Mutations in a minibinder against an Actinomycetes DUF1273 family protein

The starting design was a 72-residue minibinder that laid two helices against its target, a DUF1273 family protein from Actinomycetes. All structures and changes in binding described here came from computation, and none was measured.

Target sequence: MRIAITGHRDLDETTTARVDAAIRELLRDHGTRDIVGVSCLADGADQIFARAVLELGGRLEVIVPATGYAAALGARARRGFEELKARAAVVLPLRHPRPGPGPYREAGLAMLARVDRLIAVWDGAPARGRGGTAEVVEYARRQKMDVQVIWPAGATRTGAPAT

Starting design: QLDAFLAVFEIFLDNLFDTIRAFFAAENDDDGDDDDREKRRERFAKKIERQFSFMQIFLKDYREEEEEEEQQ

Backbone model:
């Protein structure tokens, strides 16, 4: 069973814990044997998923959208990226010279072409442009791919302004 | 530009070839139940169609980027 992840990066600590539990429950429900997880290893949902796949005995495949992608992550997320990539069975660099919405959109398409199902950590908001979670979900649903949406009750994003 | 296009395009081709190889490996091991063969072929065709659809979106984006550059 080949499963991709997409989702928001800016999860608070409580939301992170709830998302982790929900992802692990979904992975167990699909059977943990022979799971192949596909991720770009972004902060938040991507790295939560990747850790869960490996800890449940699955294989990890990584798509790197562009040169400098890891450098554009925050320090903690960059360390997680390097640790998880080192444990991946497959690493596929897309060789775009700079990160950005275009390379992220193409990584999403390449990822969807490699999998049977999508997990989306997503608040349901419509797409605001290219390369985001809503766009990946739209493509998957257009092709009748199984999409499992996770957004725990009371979930918030750390980057949301109070006002 | 060319390197990025080829890297992405190659991923789509590898996925197609892997799907084709896996399907024909299963056909060779089949014990001849007609209903199971028909269901496997249907799933195979749907998976191929989906992979082509994602590749077509990628190619449409490439064409649109070329058109935008020409308009500048």
């Amino acid at each position: 069973m080949r499963i991709a992840i997409t989702g928001h990066r800016d999860l608070d600590e409580t939301t992170t814990a709830r998302v982790d539990a929900a992802i692990r429950e979904l992975l167990r429900d699909h059977g943990t044997r022979d799971i192949v997880g596909v991720s770009c290893l972004a902060d938040g949902a991507d790295q939560i998923f990747a850790r869960a796949v490996l800890e449940l005995g699955g294989r990890l495949e990584v798509i790197v959208p562009a040169t400098g992608y890891a450098a554009a992550l925050g320090a903690r997320a960059r360390r997680g990226f390097e640790e998880l990539k080192a444990r991946a069975a497959v690493v596929l660099p897309l060789r775009h010279p700079r990160p950005g919405p275009g390379p992220y959109r193409e990584a999403g398409l390449a990822m969807l072409a490699r999998v049977d199902r999508l997990i989306a950590v997503w608040d349901g908001a419509p797409a605001r442009g290219r390369g985001g979670t809503a766009e990946v979900v739209e493509y998957a649903r257009r092709q009748k791919m199984d999409v499992q949406v996770i957004w725990p009750a009371g979930a918030t994003r750390t980057g949301a302004p109070a006002t | 530009q060319l390197d990025a296009f080829l890297a992405v395009f190659e991923i789509f081709l590898d996925n197609l070839f892997d799907t084709i190889r896996a399907f024909f490996a299963a056909e060779n091991d089949d014990d001849g139940d007609d209903d199971d063969r028909e269901k496997r072929r249907e799933r195979f065709a749907k998976k191929i169609e989906r992979q082509f659809s994602f590749m077509q979106i990628f190619l449409k984006d490439y064409r649109e980027e070329e058109e935008e550059e020409e308009q500048q």

On binder helix 1, A7 and V8 rested on target L94, while F12 covered target L109, A110 and A113. On helix 2, F54 sat among target L109, L112, A113, Y139, Q143 and M145. Salt bridges flanked this largely hydrophobic center, joining binder K47 to target D116 and binder D61 to target R105. Each mutant was compared with the baseline, the best design up to that point.

1. R50H replaced a helix 2 arginine that lay against target Q143 and M145. The mutant ranked lower than the starting design. Histidine kept both contacts and added a hydrogen bond to the Q143 backbone, so the contacts alone did not explain the drop. Losing a long, positive side chain near target D116 may have mattered.

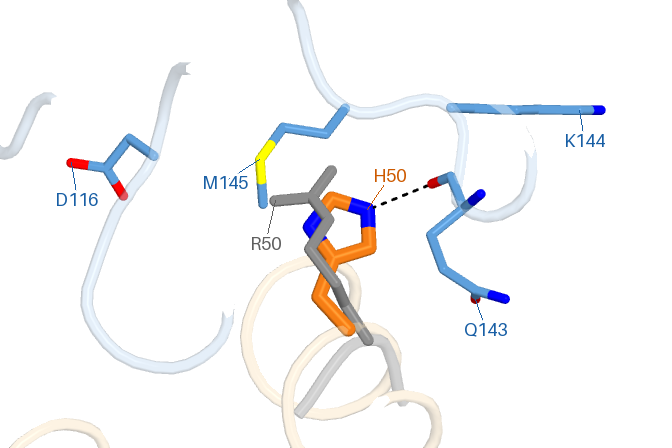
R50H near target D116, Q143, K144 and M145, with the old side chain gray, the new one orange and target residues blue. In every panel, a dashed line is a polar contact in that particular model; the text goes by what most predictions agree on, which may be fewer bonds.

2. I11K and N15S changed helix 1, where I11 touched target L92, A110 and R114, and N15 hydrogen-bonded to target R114 and the A113 backbone. Predicted affinity was far lower, and the binder could not be placed reliably. A lysine beside R114 could have been repelled, and serine may have been too short for the hydrogen bonds; the two effects were not separated.

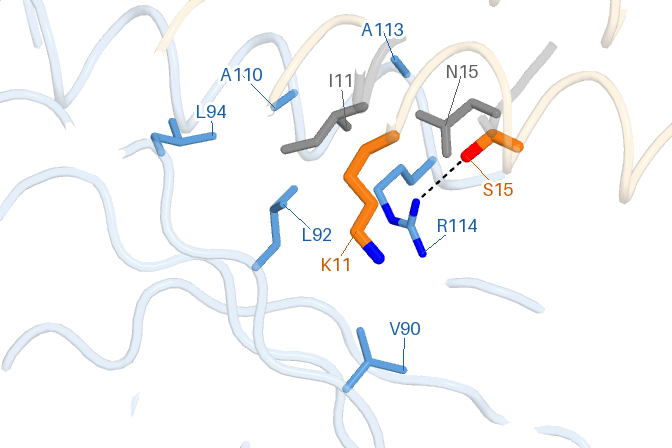
I11K and N15S among target residues including L92, A110, A113 and R114.

3. F54Y and F58Y added a hydroxyl to each of two helix 2 rings, the first in the hydrophobic center and the second against target E106. The pair was computed to be strongly unfavorable. No dependable model of the complex emerged. Burying a hydroxyl without a partner at position 54 was one plausible cost, though either mutation could have been responsible.

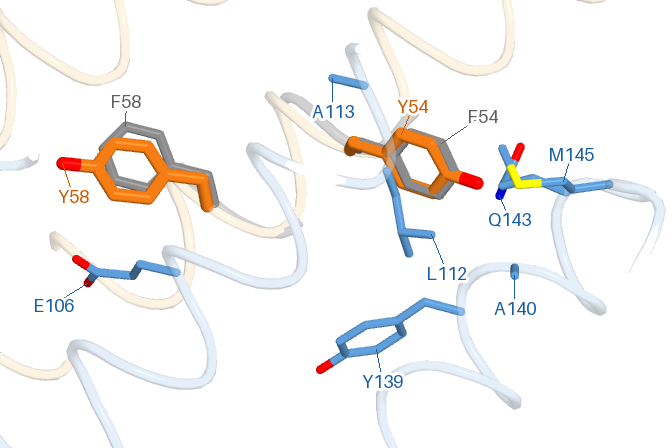
F54Y and F58Y with target residues including E106, L112, Y139 and M145.

4. R50L removed the arginine beside target Q143 and M145, and E68A shortened a glutamate with no lasting target contact. This mutant was predicted to bind more weakly. Leucine reached only Q143, A68 stayed unengaged, and binder Q51 lost its hydrogen bond to the target A113 backbone. The contacts pointed toward position 50, where leucine lacked arginine's reach and charge.

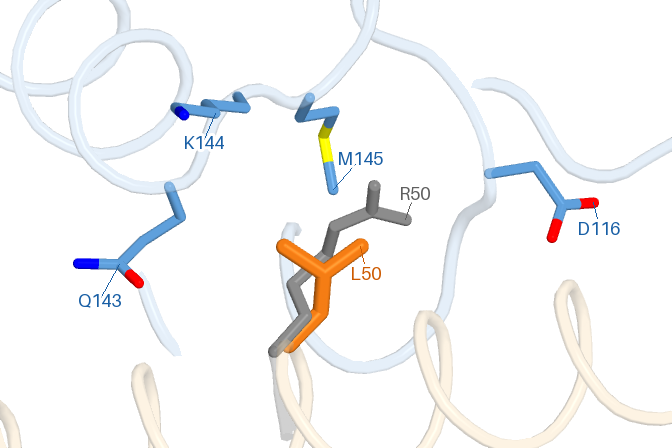
R50L beside target D116, Q143, K144 and M145.

5. A7H enlarged a helix 1 alanine that rested on target L94. The mutant ranked higher and became the baseline. Histidine lay against target R95, which also gained a contact with binder A4 and a salt bridge with binder D3. Meanwhile, binder I11 let go of target L92, A110 and R114. A better hold on the R95 loop apparently outweighed that loss.

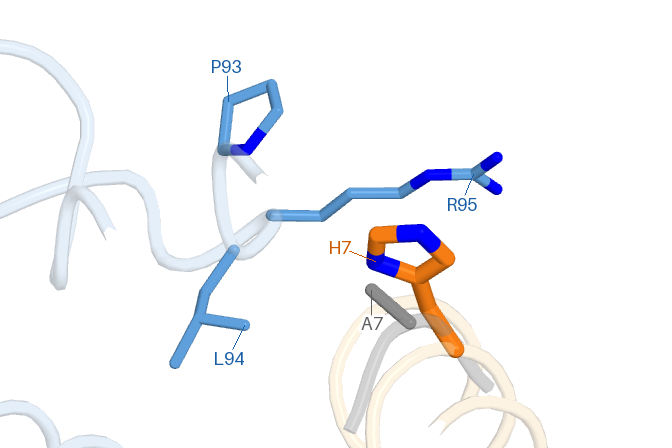
A7H next to target P93, L94 and R95.

6. D3E lengthened the acid paired with target R95, and F58W enlarged the ring against target E106. Predicted affinity was much lower than for the new baseline. E3 kept the salt bridge and W58 added a hydrogen bond to E106, but binder F54 lost target L109, and binder R50 lost backbone hydrogen bonds that it made in this baseline. The bulkier indole may have displaced helix 2, although its effect was not isolated.

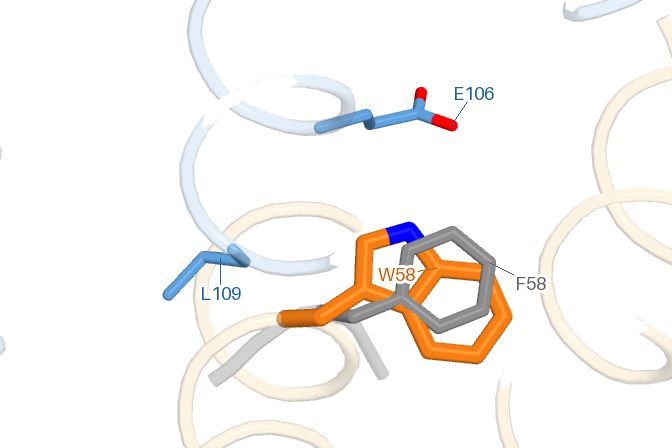
F58W with target E106 and L109.

7. R50M replaced the arginine, which touched target Q143 and M145 and hydrogen-bonded to the backbone of target Q143 and K144. The mutation was computed to be unfavorable. Methionine retained only the M145 contact. Histidine and leucine had also appeared in lower-ranked mutants, suggesting that this edge preferred arginine's combination of length, charge and hydrogen-bond donors.

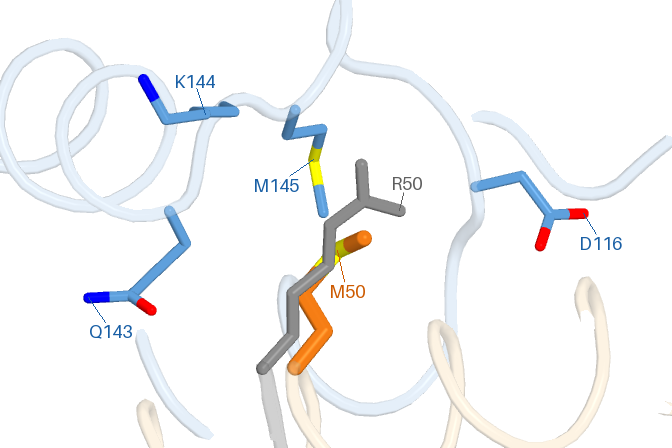
R50M alongside target D116, Q143, K144 and M145.

8. I11F put a ring in place of an isoleucine that now only grazed target L94. The mutant ranked lower. Phenylalanine recovered the contacts with target L92, A110 and R114, but target R95 lost its salt bridge to binder D3 and its contact with binder A4. This largely reversed the exchange in mutant 5, as though helix 1 could not easily satisfy both patches.

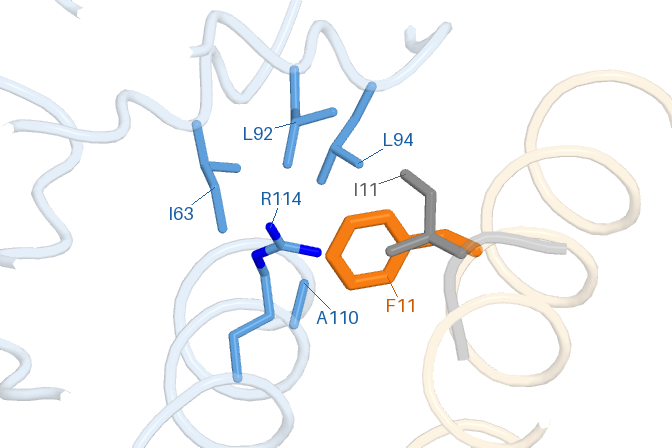
I11F among target I63, L92, L94, A110 and R114.

9. A4L enlarged the alanine against target R95 and H96, while F58L removed the ring against target E106. Together they were predicted to bind far more weakly, with no trustworthy placement of the binder. Crowding at the loop or loss of the flat aromatic surface could have been the cause, but there were no contacts to decide between them.

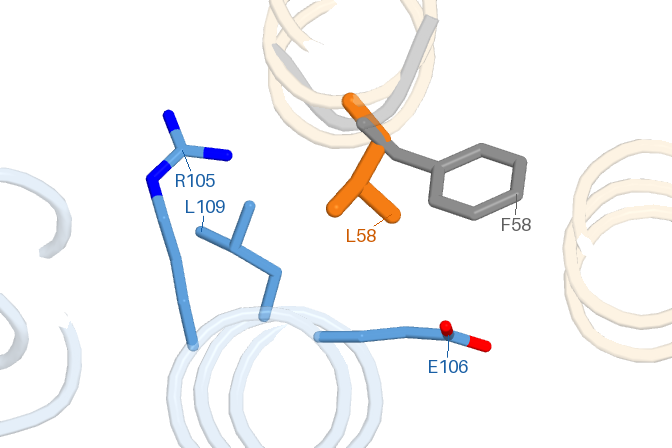
F58L near target R105, E106 and L109.

10. F12I changed the ring covering target L109, A110 and A113, and S53N changed a serine hydrogen-bonded to target Q143. The mutant ranked far lower. N53 preserved that bond, but I12 fell short of L109, and binder R50 lost its hydrogen bonds to the target backbone. Binder F58 picked up L109, which probably did not make up for thinner packing at the center.

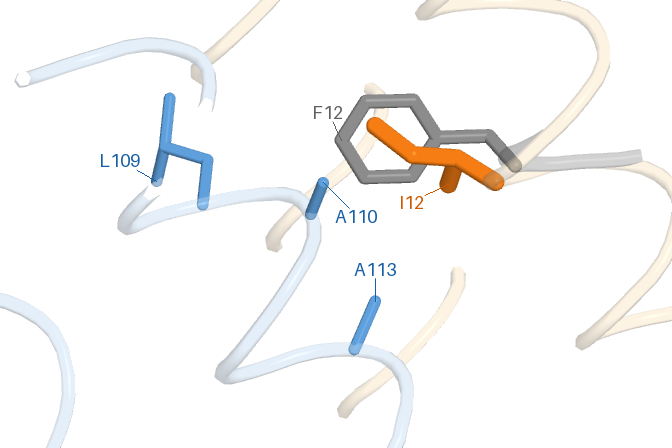
F12I facing target L109, A110 and A113.

11. V8Y replaced a valine on target L94, and D61S removed the acid paired with target R105. The computed effect was highly unfavorable, and the binder's position was left uncertain. Tyrosine may have been too large for the space between target L94 and E106, although a cost from the serine could not be excluded.

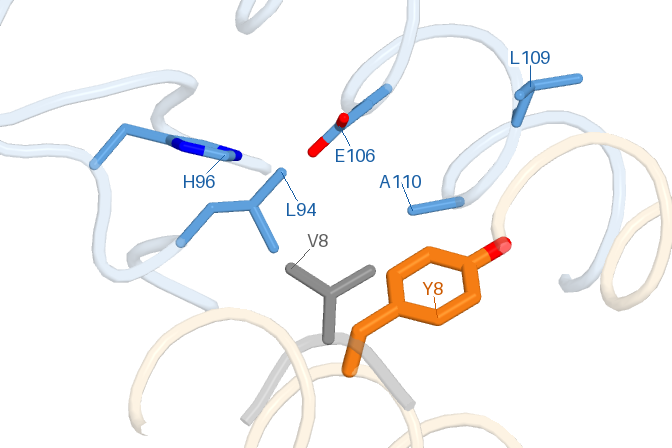
V8Y surrounded by target L94, H96, E106, L109 and A110.

12. E49Q neutralized a helix 2 glutamate that just brushed target Q143. Predicted affinity was essentially unchanged, and the mutation was not kept. Glutamine made no persistent contact, consistent with a position too peripheral for its charge to matter.

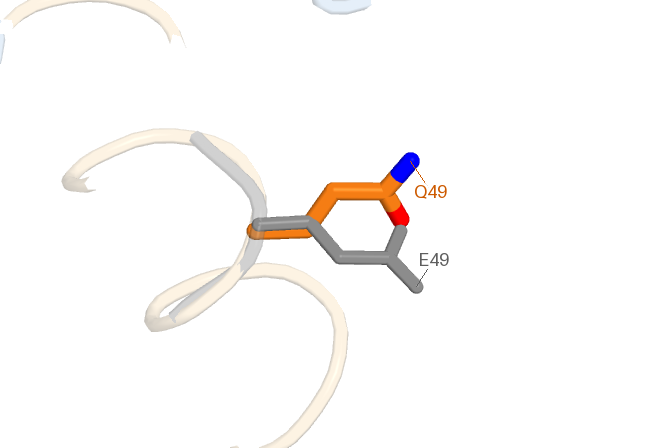
E49Q, with no target residue near enough to be drawn.

13. F54W enlarged the central phenylalanine, and D61P replaced the aspartate bridged to target R105. This pair ranked far below the baseline and gave no reliable bound structure. Either mutation offered a possible explanation: tryptophan could have overfilled the site around target L112 and M145, and proline, lacking a backbone NH, could have distorted helix 2.

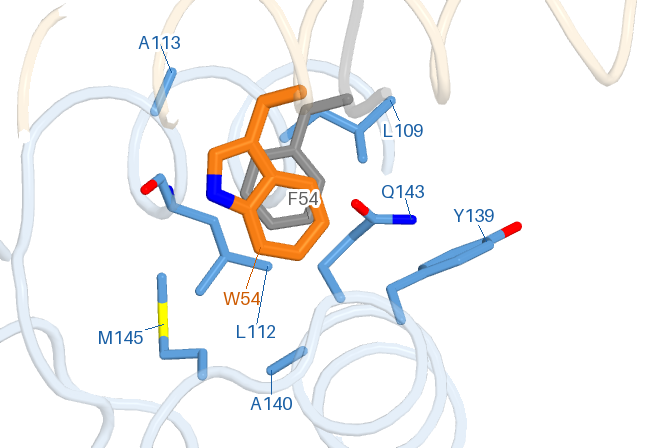
F54W amid target residues including L109, L112, Y139 and M145.

14. I57T changed an isoleucine on target L109 and Y139, and D61N neutralized the aspartate paired with target R105. The mutant was predicted to bind more tightly, so both mutations joined A7H in the baseline. T57 kept both contacts, while N61 stayed against R105 and hydrogen-bonded to Y139. New salt bridges linked binder E65 to target R105 and binder E68 to target R130. This wider polar network seemed to more than replace the original bridge, though neither mutation could be credited alone.

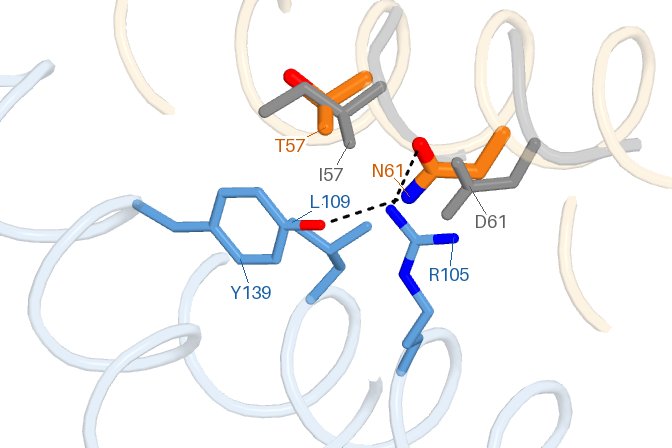
I57T and D61N with target R105, L109 and Y139.

15. V8T gave a hydroxyl to the position touching target L94, and S53G removed the side chain hydrogen-bonded to target Q143. Predicted affinity was higher, and both were carried forward. T8 lay against target E106 and hydrogen-bonded to it, and binder H7 bonded to the target P93 backbone. G53 hardly reached Q143, binder R50 lost its backbone hydrogen bonds, and binder F54 lost target Y139. The gains on helix 1 may have outweighed these losses, with threonine adding a polar contact at about valine's size, but the mutations were not tested apart.

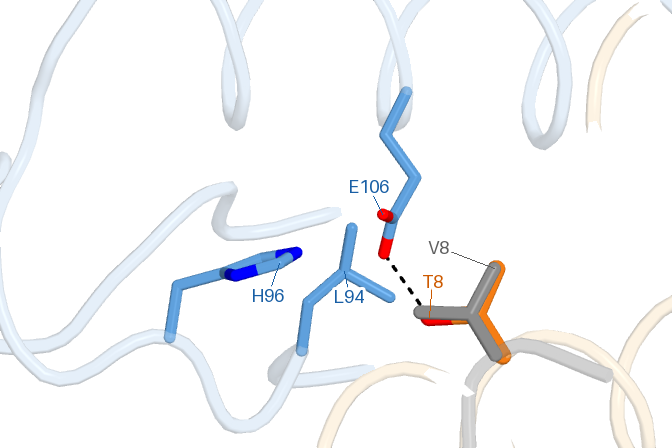
V8T beside target L94, H96 and E106.

16. F12V shrank the residue spanning target L109, A110 and A113. The mutation was computed to be unfavorable. Valine touched only A110, and binder F54 also lost L109, although binder F58 gained it. As with isoleucine in mutant 10, a smaller branched side chain appeared unable to cover the surface that the ring had.

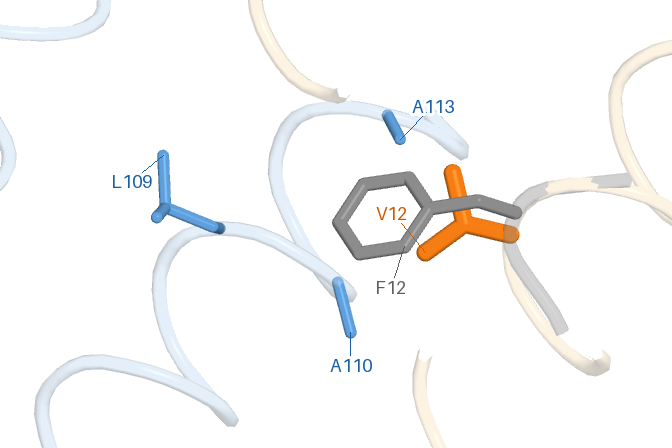
F12V opposite target L109, A110 and A113.

17. A4E replaced the alanine against target R95 and H96, and E68R reversed the charge paired with target R130. The mutant ranked about level with the baseline and was not adopted. E4 kept both loop contacts, while R68 put a positive charge near R130. Either that outlying salt bridge contributed little or the two mutations offset each other.

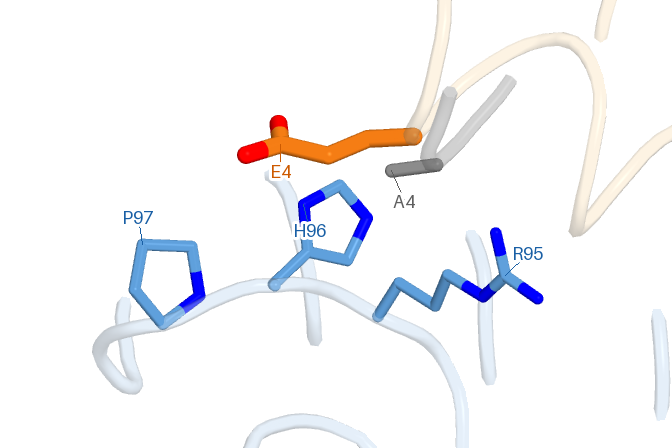
A4E next to target R95, H96 and P97.

The best design was mutant 15, carrying A7H, V8T, S53G, I57T and D61N. It ranked far higher than the starting design, and its interface was predicted with confidence.

Final design: QLDAFLHTFEIFLDNLFDTIRAFFAAENDDDGDDDDREKRRERFAKKIERQFGFMQTFLKNYREEEEEEEQQ

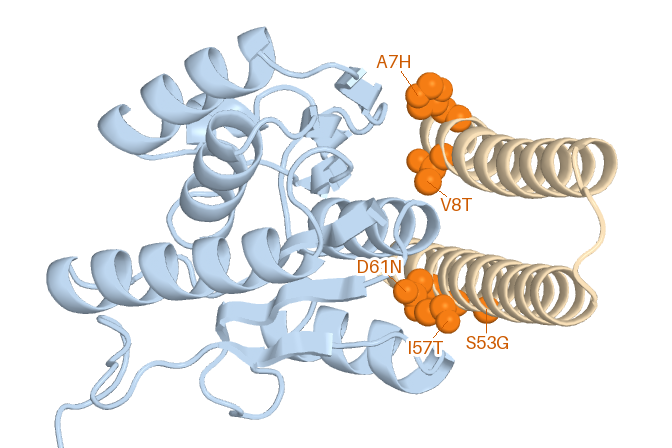
The final complex, with the target pale blue, the binder pale orange and side chains that differ from the start as orange spheres.

Against this target, the predictions favored a center of phenylalanines: binder F12 over target L109, A110 and A113, F54 in the site lined by target L112 and M145, and F58 against target E106. Only F12 was tested alone, but every double mutant that altered F54 or F58 ranked far lower.

Around that center, they favored polar side chains matched to nearby partners. On helix 1, these were histidine at 7 for the target's P93 to R95 loop and threonine at 8 for target E106, the latter introduced with glycine at 53. On helix 2, they were arginine at 50, which finally paired with target D116, and threonine at 57 together with asparagine at 61 beside target Y139, followed by acids facing target R105 and R130.

The predictions argued against shrinking F12, replacing R50 or putting a ring at 11. Less directly, paired mutations counted against lysine at 11, a bulky residue at 8 and proline in helix 2. An added contact did not reliably raise predicted affinity, so each had to be weighed against what the rest of the interface gave up.